The target is the retrotransposon gag domain-containing protein from Neoptera.

Target sequence: MEFKPPANLSLQGNLSENWRKFRQNFEIYLKASDKSTKDDETKIAIQLNIIGEDAVEVYNTFTLSETDMVSFPAVLKAFDDHCSPKKNIVFERFKFFSRVQQEGEGFDQFLTDIKKLSKSCEFGLLSDEMVRDRIVLGIYDKVMQERLLRVEDLDLAKAVNLCRAAEISNIKQTVTHSGRIVKLPNKFKDYFM

Starting minibinder sequence: SPDPNETPEERYQRRLIYLFFIVFDFGDQEAKDEVLRAIEAGASYDELLALQTRLVAEIEAAQ

Modelled complex:
């Protein structure tokens, strides 16, 4: 008696739940049909044959290394990542990039809050650069913002020191420059290409 | 400048992060709303990268 394969992966509705169910049913199918001991390339081929044409198109968008392309666990991981959106990380990044210093908010309160937000953003090695850039683009004092954008080799420590010093020296009323920066500085273009 | 020893995964995440940054600091409200709607709809990193790449191209063209 032949075992019936699981249904195709549906890309409609709750993709994360659909993938969890497909993966579970596929692993059961491999066991029931005595194919769980096959090599990884064979299991990947069986998976792609069963998963459906729409999901194979998704698979074709993956940028897997030559090693990962022939690893069944790596292919499963790639579908996990695609079908289980990293909603918490992406939403935390949304909150981080939306954060701007409010009128009347002290700089150190602003800094503490953006550092707190950054801890959930998985910035990795970019963490200091992201906090630095959030200071520069989010700071309320637009004159200070323009000064920071012109500092060569600005790092986080220097940005913090400059902003603290400017806040202390603002016993006199600071003339607020109107408008935020509307033009994308050329220095950022290397980082998203 | 990006790290010359950057791995492909590090480059992928850097691009994703910086495109996000550009949309939110230089995009109009509609661009931000498109990204938020995609997040709420459960967009993958690949889908977000594609969306953000288009939005940043539109931002650059408008300048």
């Amino acid at each position: 008696m032949e075992f019936k394969p699981p249904a195709n992966l549906s890309l409609q509705g709750n993709l994360s739940e659909n993938w969890r169910k497909f993966r579970q049913n596929f692993e059961i199918y491999l066991k029931a049909s005595d194919k769980s001991t096959k090599d990884d390339e064979t299991k990947i081929a069986i998976q792609l044959n069963i998963i459906g044409e729409d999901a194979v198109e998704v698979y074709n968008t993956f940028t897997l290394s030559e090693t990962d392309m022939v690893s069944f666990p790596a292919v499963l991981k790639a579908f996990d990542d695609h079908c289980s959106p990293k909603k918490n990380i992406v939403f935390e990044r949304f909150k981080f990039f939306s954060r701007v210093q409010q009128e009347g908010e002290g700089f150190d309160q602003f800094l503490t809050d953006i550092k707190k937000l950054s801890k959930s953003c998985e910035f990795g090695l970019l963490s200091d650069e992201m906090v630095r850039d959030r200071i520069v683009l989010g700071i309320y004092d637009k004159v200070m913002q323009e000064r920071l954008l012109r500092v060569e080799d600005l790092d986080l420590a220097k940005a913090v020191n400059l902003c603290r010093a400017a806040e202390i020296s603002n016993i006199k009323q600071t003339v607020t420059h109107s408008g935020r920066i509307v033009k994308l500085p050329n220095k950022f273009k290397d980082y998203f290409m | 400048s990006p790290d010359p020893n950057e791995t492909p995964e590090e480059r992928y995440q850097r691009r994703l992060i910086y495109l996000f940054f550009i949309v939110f600091d230089f995009g109009d409200q509609e661009a931000k709303d498109e990204v938020l709607r995609a997040i709420e709809a459960g967009a993958s990193y690949d889908e977000l990268l594609a969306l953000q790449t288009r939005l940043v191209a539109e931002i650059e063209a408008a300048q």

Every gain, loss and neutral effect described here, like every structure, is estimated by computation rather than measured.

Round 1 introduces F26I/Y45F into the starting binder and is predicted to weaken binding greatly. Binder Phe26 originally rests against target Leu137, Lys183, Leu184 and Pro185, and binder Tyr45 against target Lys86 and Val90. The variant has no reliable placement. Isoleucine may fill the Phe26 site poorly, but the two effects cannot be separated. The starting design remains the current lead.

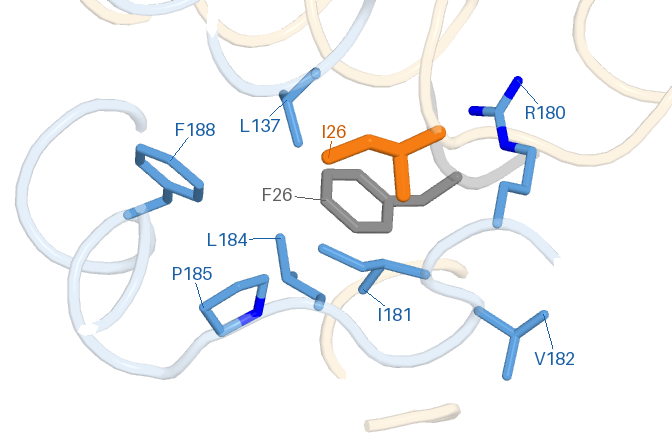
F26I overlaid on the earlier pose near target Leu137, Leu184 and Pro185, with the old side chain gray, the new one orange and target residues blue. These views use one predicted model apiece and draw its polar contacts as dashes; some don't hold up in repeat predictions, and the text doesn't count them.

In round 2, S1V/D25Q is expected to reduce affinity sharply. Binder position 1 keeps its backbone hydrogen bond to target Tyr191, while binder position 25 trades a salt bridge with target Arg134 for a hydrogen bond. Losing the negative charge is the likelier cause, although other contacts also shift.

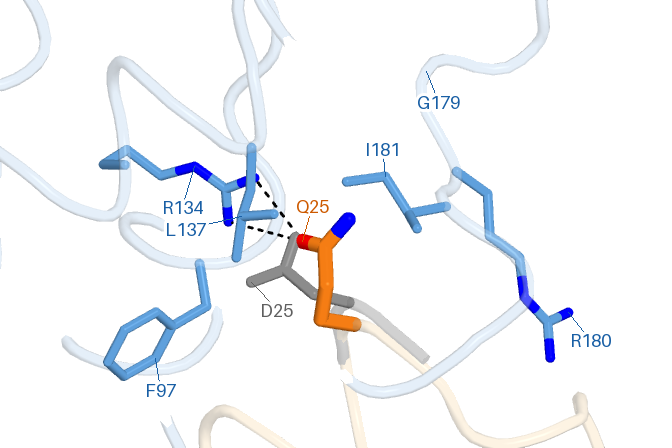
D25Q beside target Arg134 and Leu137.

Round 3 tests L19F alone, which is expected to hurt considerably. Binder Leu19, on the first helix, lies against target Phe192, whereas the variant cannot be docked with confidence. The site probably lacks room for a rigid aromatic ring.

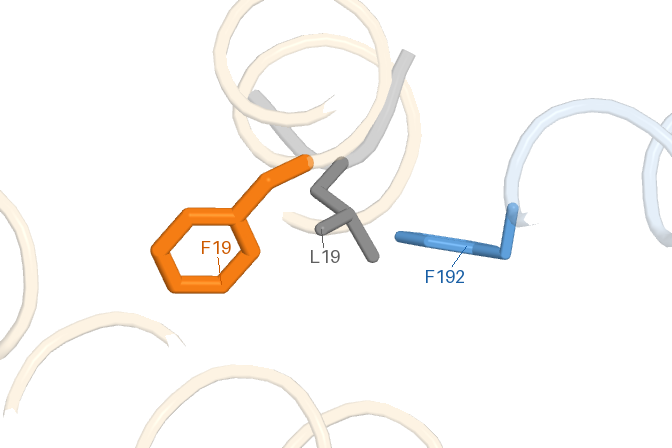
L19F beside target Phe192.

With I39L/V56F in round 4, predicted binding is essentially unchanged, and neither mutation is kept. Binder position 39 still meets target Val90, and binder position 56 extends its reach from target Phe192 to Leu184 and Lys189. Contacts lost at binder Ser1, Pro2 and Arg11 may offset this added packing.

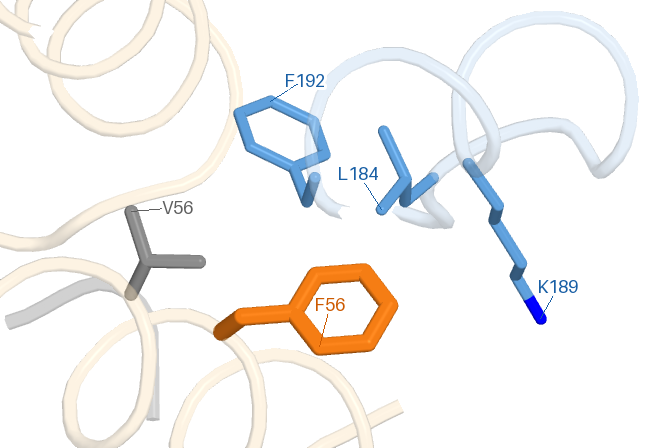
V56F with target Leu184, Lys189 and Phe192.

Round 5 brings K32R/A57R, which is predicted to strengthen binding and gives the new current lead. Neither position touches the target consistently before or after. Elsewhere, binder Tyr18 gains a hydrogen bond to target Glu129 and binder Ile39 reaches target Phe94, while some contacts near the binder's N-terminus disappear. The contacts offer no direct explanation, so the benefit may be indirect.

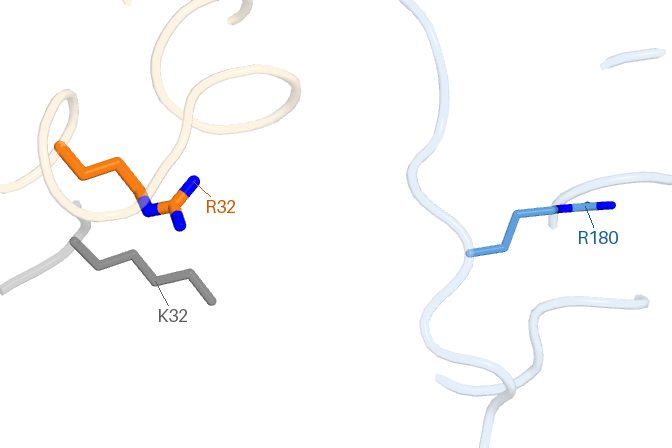
K32R near target Arg180.

The round 6 variant, Y18L/F26L, is much less likely to bind, by the model. In the current lead, binder Tyr18 lies against target Leu126, Met130, Tyr191 and Phe192 besides bonding to Glu129, and binder Phe26 also reaches target Phe188. No dependable pose remains, perhaps because leucine offers less surface than either ring and has no hydroxyl.

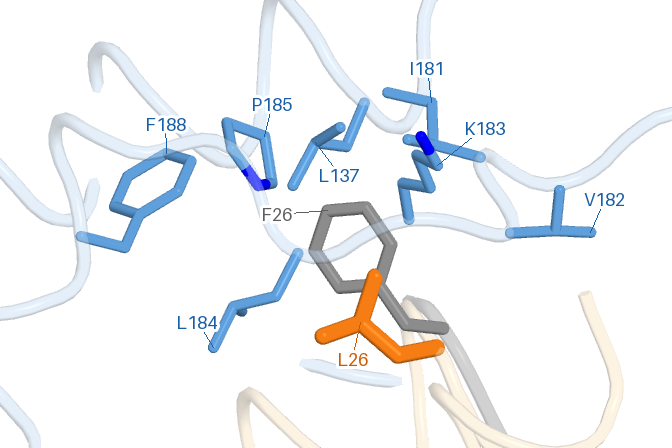
F26L among target Leu137, Leu184, Pro185 and Phe188.

Round 7 applies Q13I/F26L and is expected to reduce affinity substantially. Isoleucine cannot reproduce the hydrogen bond from binder Gln13 to target Arg93, and the binder's placement becomes uncertain. The recurring loss of the ring at position 26 is a plausible contributor, though it is not isolated.

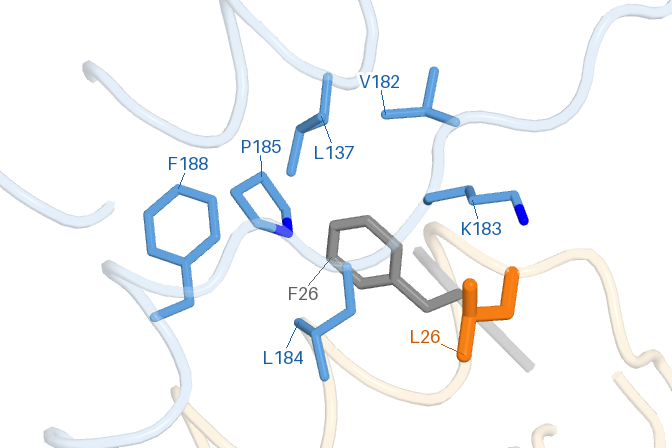
F26L overlaid on the earlier pose, near target Leu137, Lys183 and Leu184.

In round 8, Q13I/I22V is predicted to weaken binding markedly. Besides removing the side chain that bonds to target Arg93, it shortens binder Ile22, which sits against target Leu184 and Phe192. The model finds no convincing complex, and either loss could be responsible.

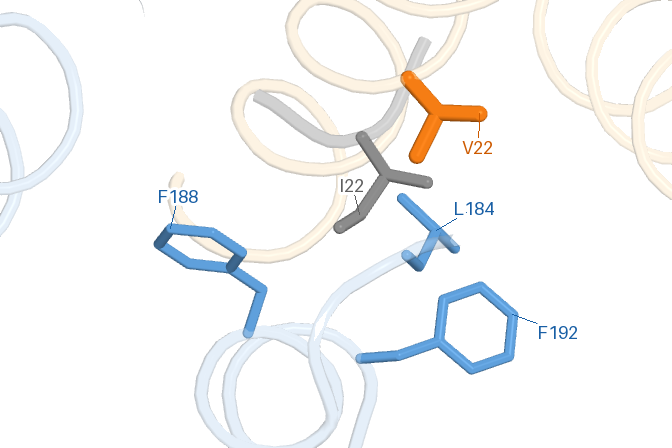
I22V with target Leu184, Phe188 and Phe192.

F26L/Q63N, in round 9, is expected to hurt severely. The variant has no trustworthy pose, but in the current lead binder Gln63 only grazes target Lys183 and Leu184. Suspicion therefore falls mainly on replacing binder Phe26, whose broad ring spans several target side chains.

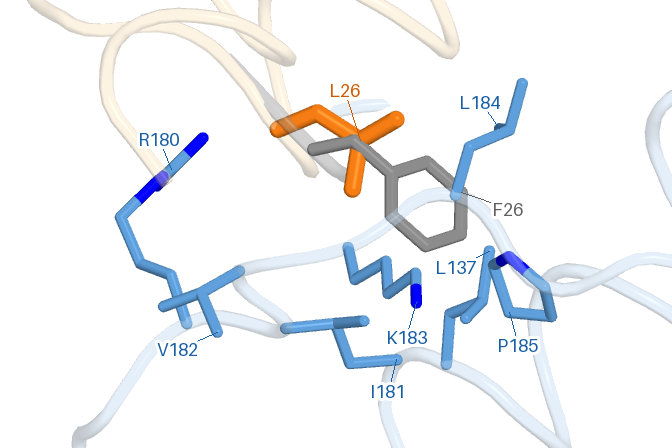
F26L near target Leu137, Ile181, Leu184 and Pro185.

Round 10 tries L19F/D25F, and the modelled likelihood of binding falls steeply. The pair repeats the mutation of round 3 and removes the carboxylate facing target Arg134. Both changes could contribute, and the new contacts cannot be assigned reliably.

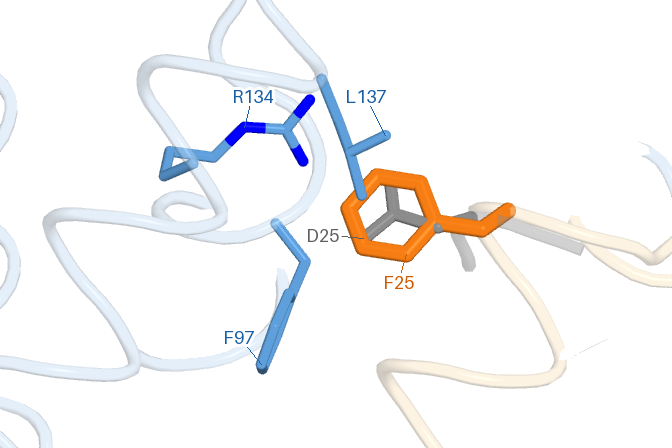
D25F with target Phe97, Arg134 and Leu137.

In round 11, F20W/I39W is expected to reduce affinity greatly. Binder Phe20 touches target Val90, Arg93, Phe94 and Phe97, of which tryptophan retains only Phe97. Binder position 39 keeps target Val90 but loses Phe91 and Phe94. Binder Leu36, Tyr45 and Leu48 also lose packing, suggesting that the bulky rings push this side of the interface apart.

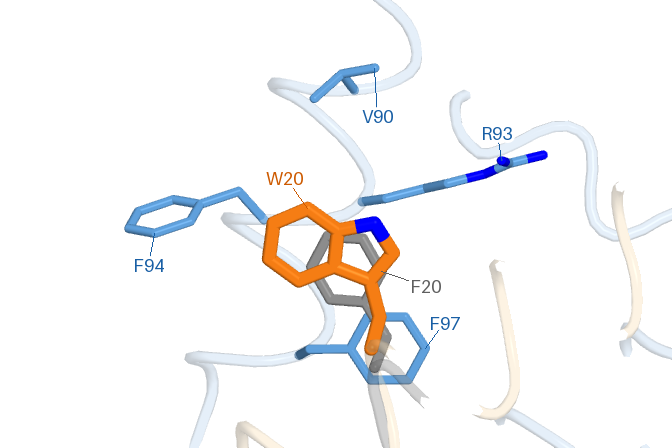
F20W with target Val90, Arg93, Phe94 and Phe97.

Round 12 tests I39W alone, which is predicted to be roughly neutral and is not retained. Binder Trp39 keeps target Val90 and exchanges Phe91 and Phe94 for Lys86 and Lys87, apparently finding room along the target helix. This implicates F20W in the previous loss, alone or through crowding by both tryptophans.

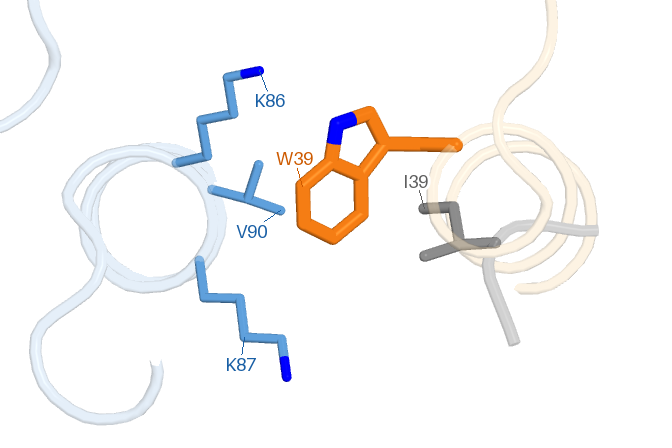
I39W near target Lys86, Lys87 and Val90, with the old binder overlaid on the new pose.

Y18F/E60Y, in round 13, leaves expected affinity about level, so the current lead stands. Binder position 18 loses its hydrogen bond to target Glu129 but still covers Leu126, Met130 and Phe192. Where binder Glu60 made only glancing contact, tyrosine meets target Leu184, Phe188 and Lys189 and bonds to the Pro185 backbone. Either the hydroxyl at position 18 is dispensable or these gains compensate.

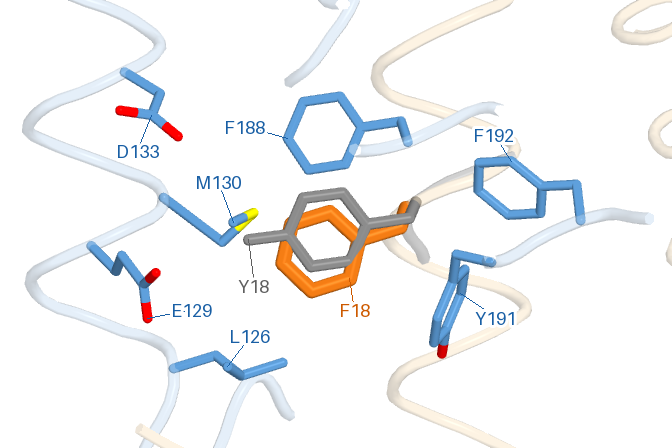
Y18F among target Leu126, Glu129, Met130 and Phe192.

Round 14 introduces P2S/E60I, which is expected to help and is carried forward. Binder position 2 has no persistent contact in either form. Binder Ile60 brushes target Leu184, as glutamate did, but no longer Lys189, while binder Tyr18 adds packing against target Glu129. These small shifts do not clearly account for the gain.

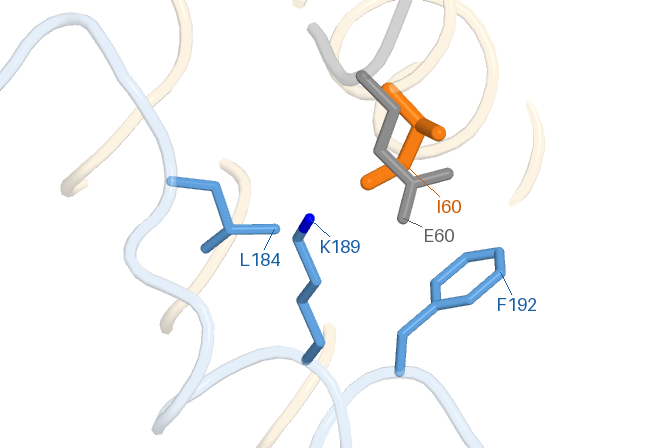
E60I near target Leu184, Lys189 and Phe192.

In round 15, F20M is expected to enhance affinity and is kept. Binder Met20 gives up target Val90 but holds Arg93, Phe94 and Phe97, and binder Ile22 gains contact with target Tyr191. Flexible methionine may fit against these aromatic rings more easily than phenylalanine, consistent with the apparent crowding by tryptophan.

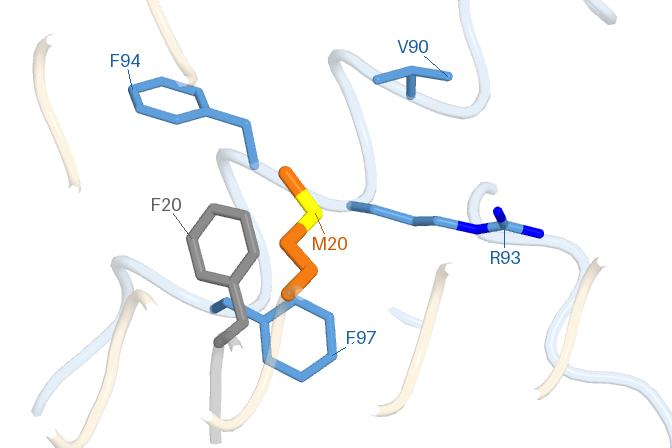
F20M with target Val90, Arg93, Phe94 and Phe97.

The best design overall carries P2S/F20M/K32R/A57R/E60I and is predicted to bind far more strongly than the starting design, with a confidently modelled interface.

Final sequence: SSDPNETPEERYQRRLIYLMFIVFDFGDQEARDEVLRAIEAGASYDELLALQTRLVREIIAAQ

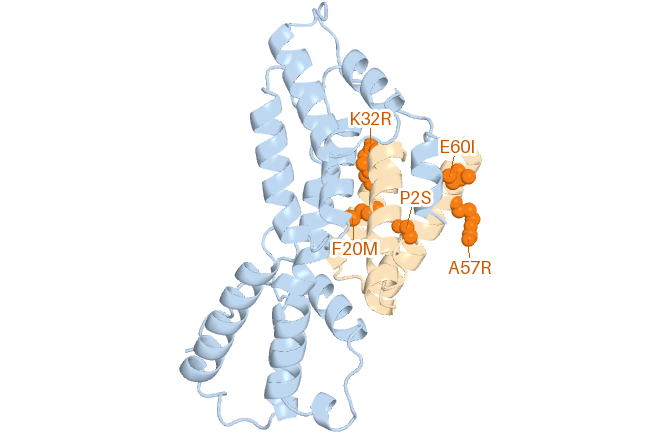
The final complex, with the target pale blue, the binder pale orange and side chains that differ from the start as orange spheres.

The predictions favor a largely hydrophobic first helix as the core of the binder's interface. Binder Ile17, Met20, Phe21 and Phe24 surround target Phe97, with a flexible side chain preferred at position 20. Aromatic rings appear to suit binder position 18, against target Leu126 and Met130, and position 26, against target Leu137, Leu184 and Pro185. Aliphatic binder Leu19 and Ile22 meet target Phe192. The favored designs also keep binder Asp25 opposite target Arg134 and binder Gln13 opposite target Arg93. On the second helix, binder position 39 covers target Val90 and tolerates hydrophobic side chains of different sizes.

The predictions argue against phenylalanine at binder position 19 and probably tryptophan at 20. On the weaker evidence of paired mutations, they also discourage aliphatic replacements at 18 or 26, a shorter side chain at 22, and removal of the charge at 25 or the polar group at 13.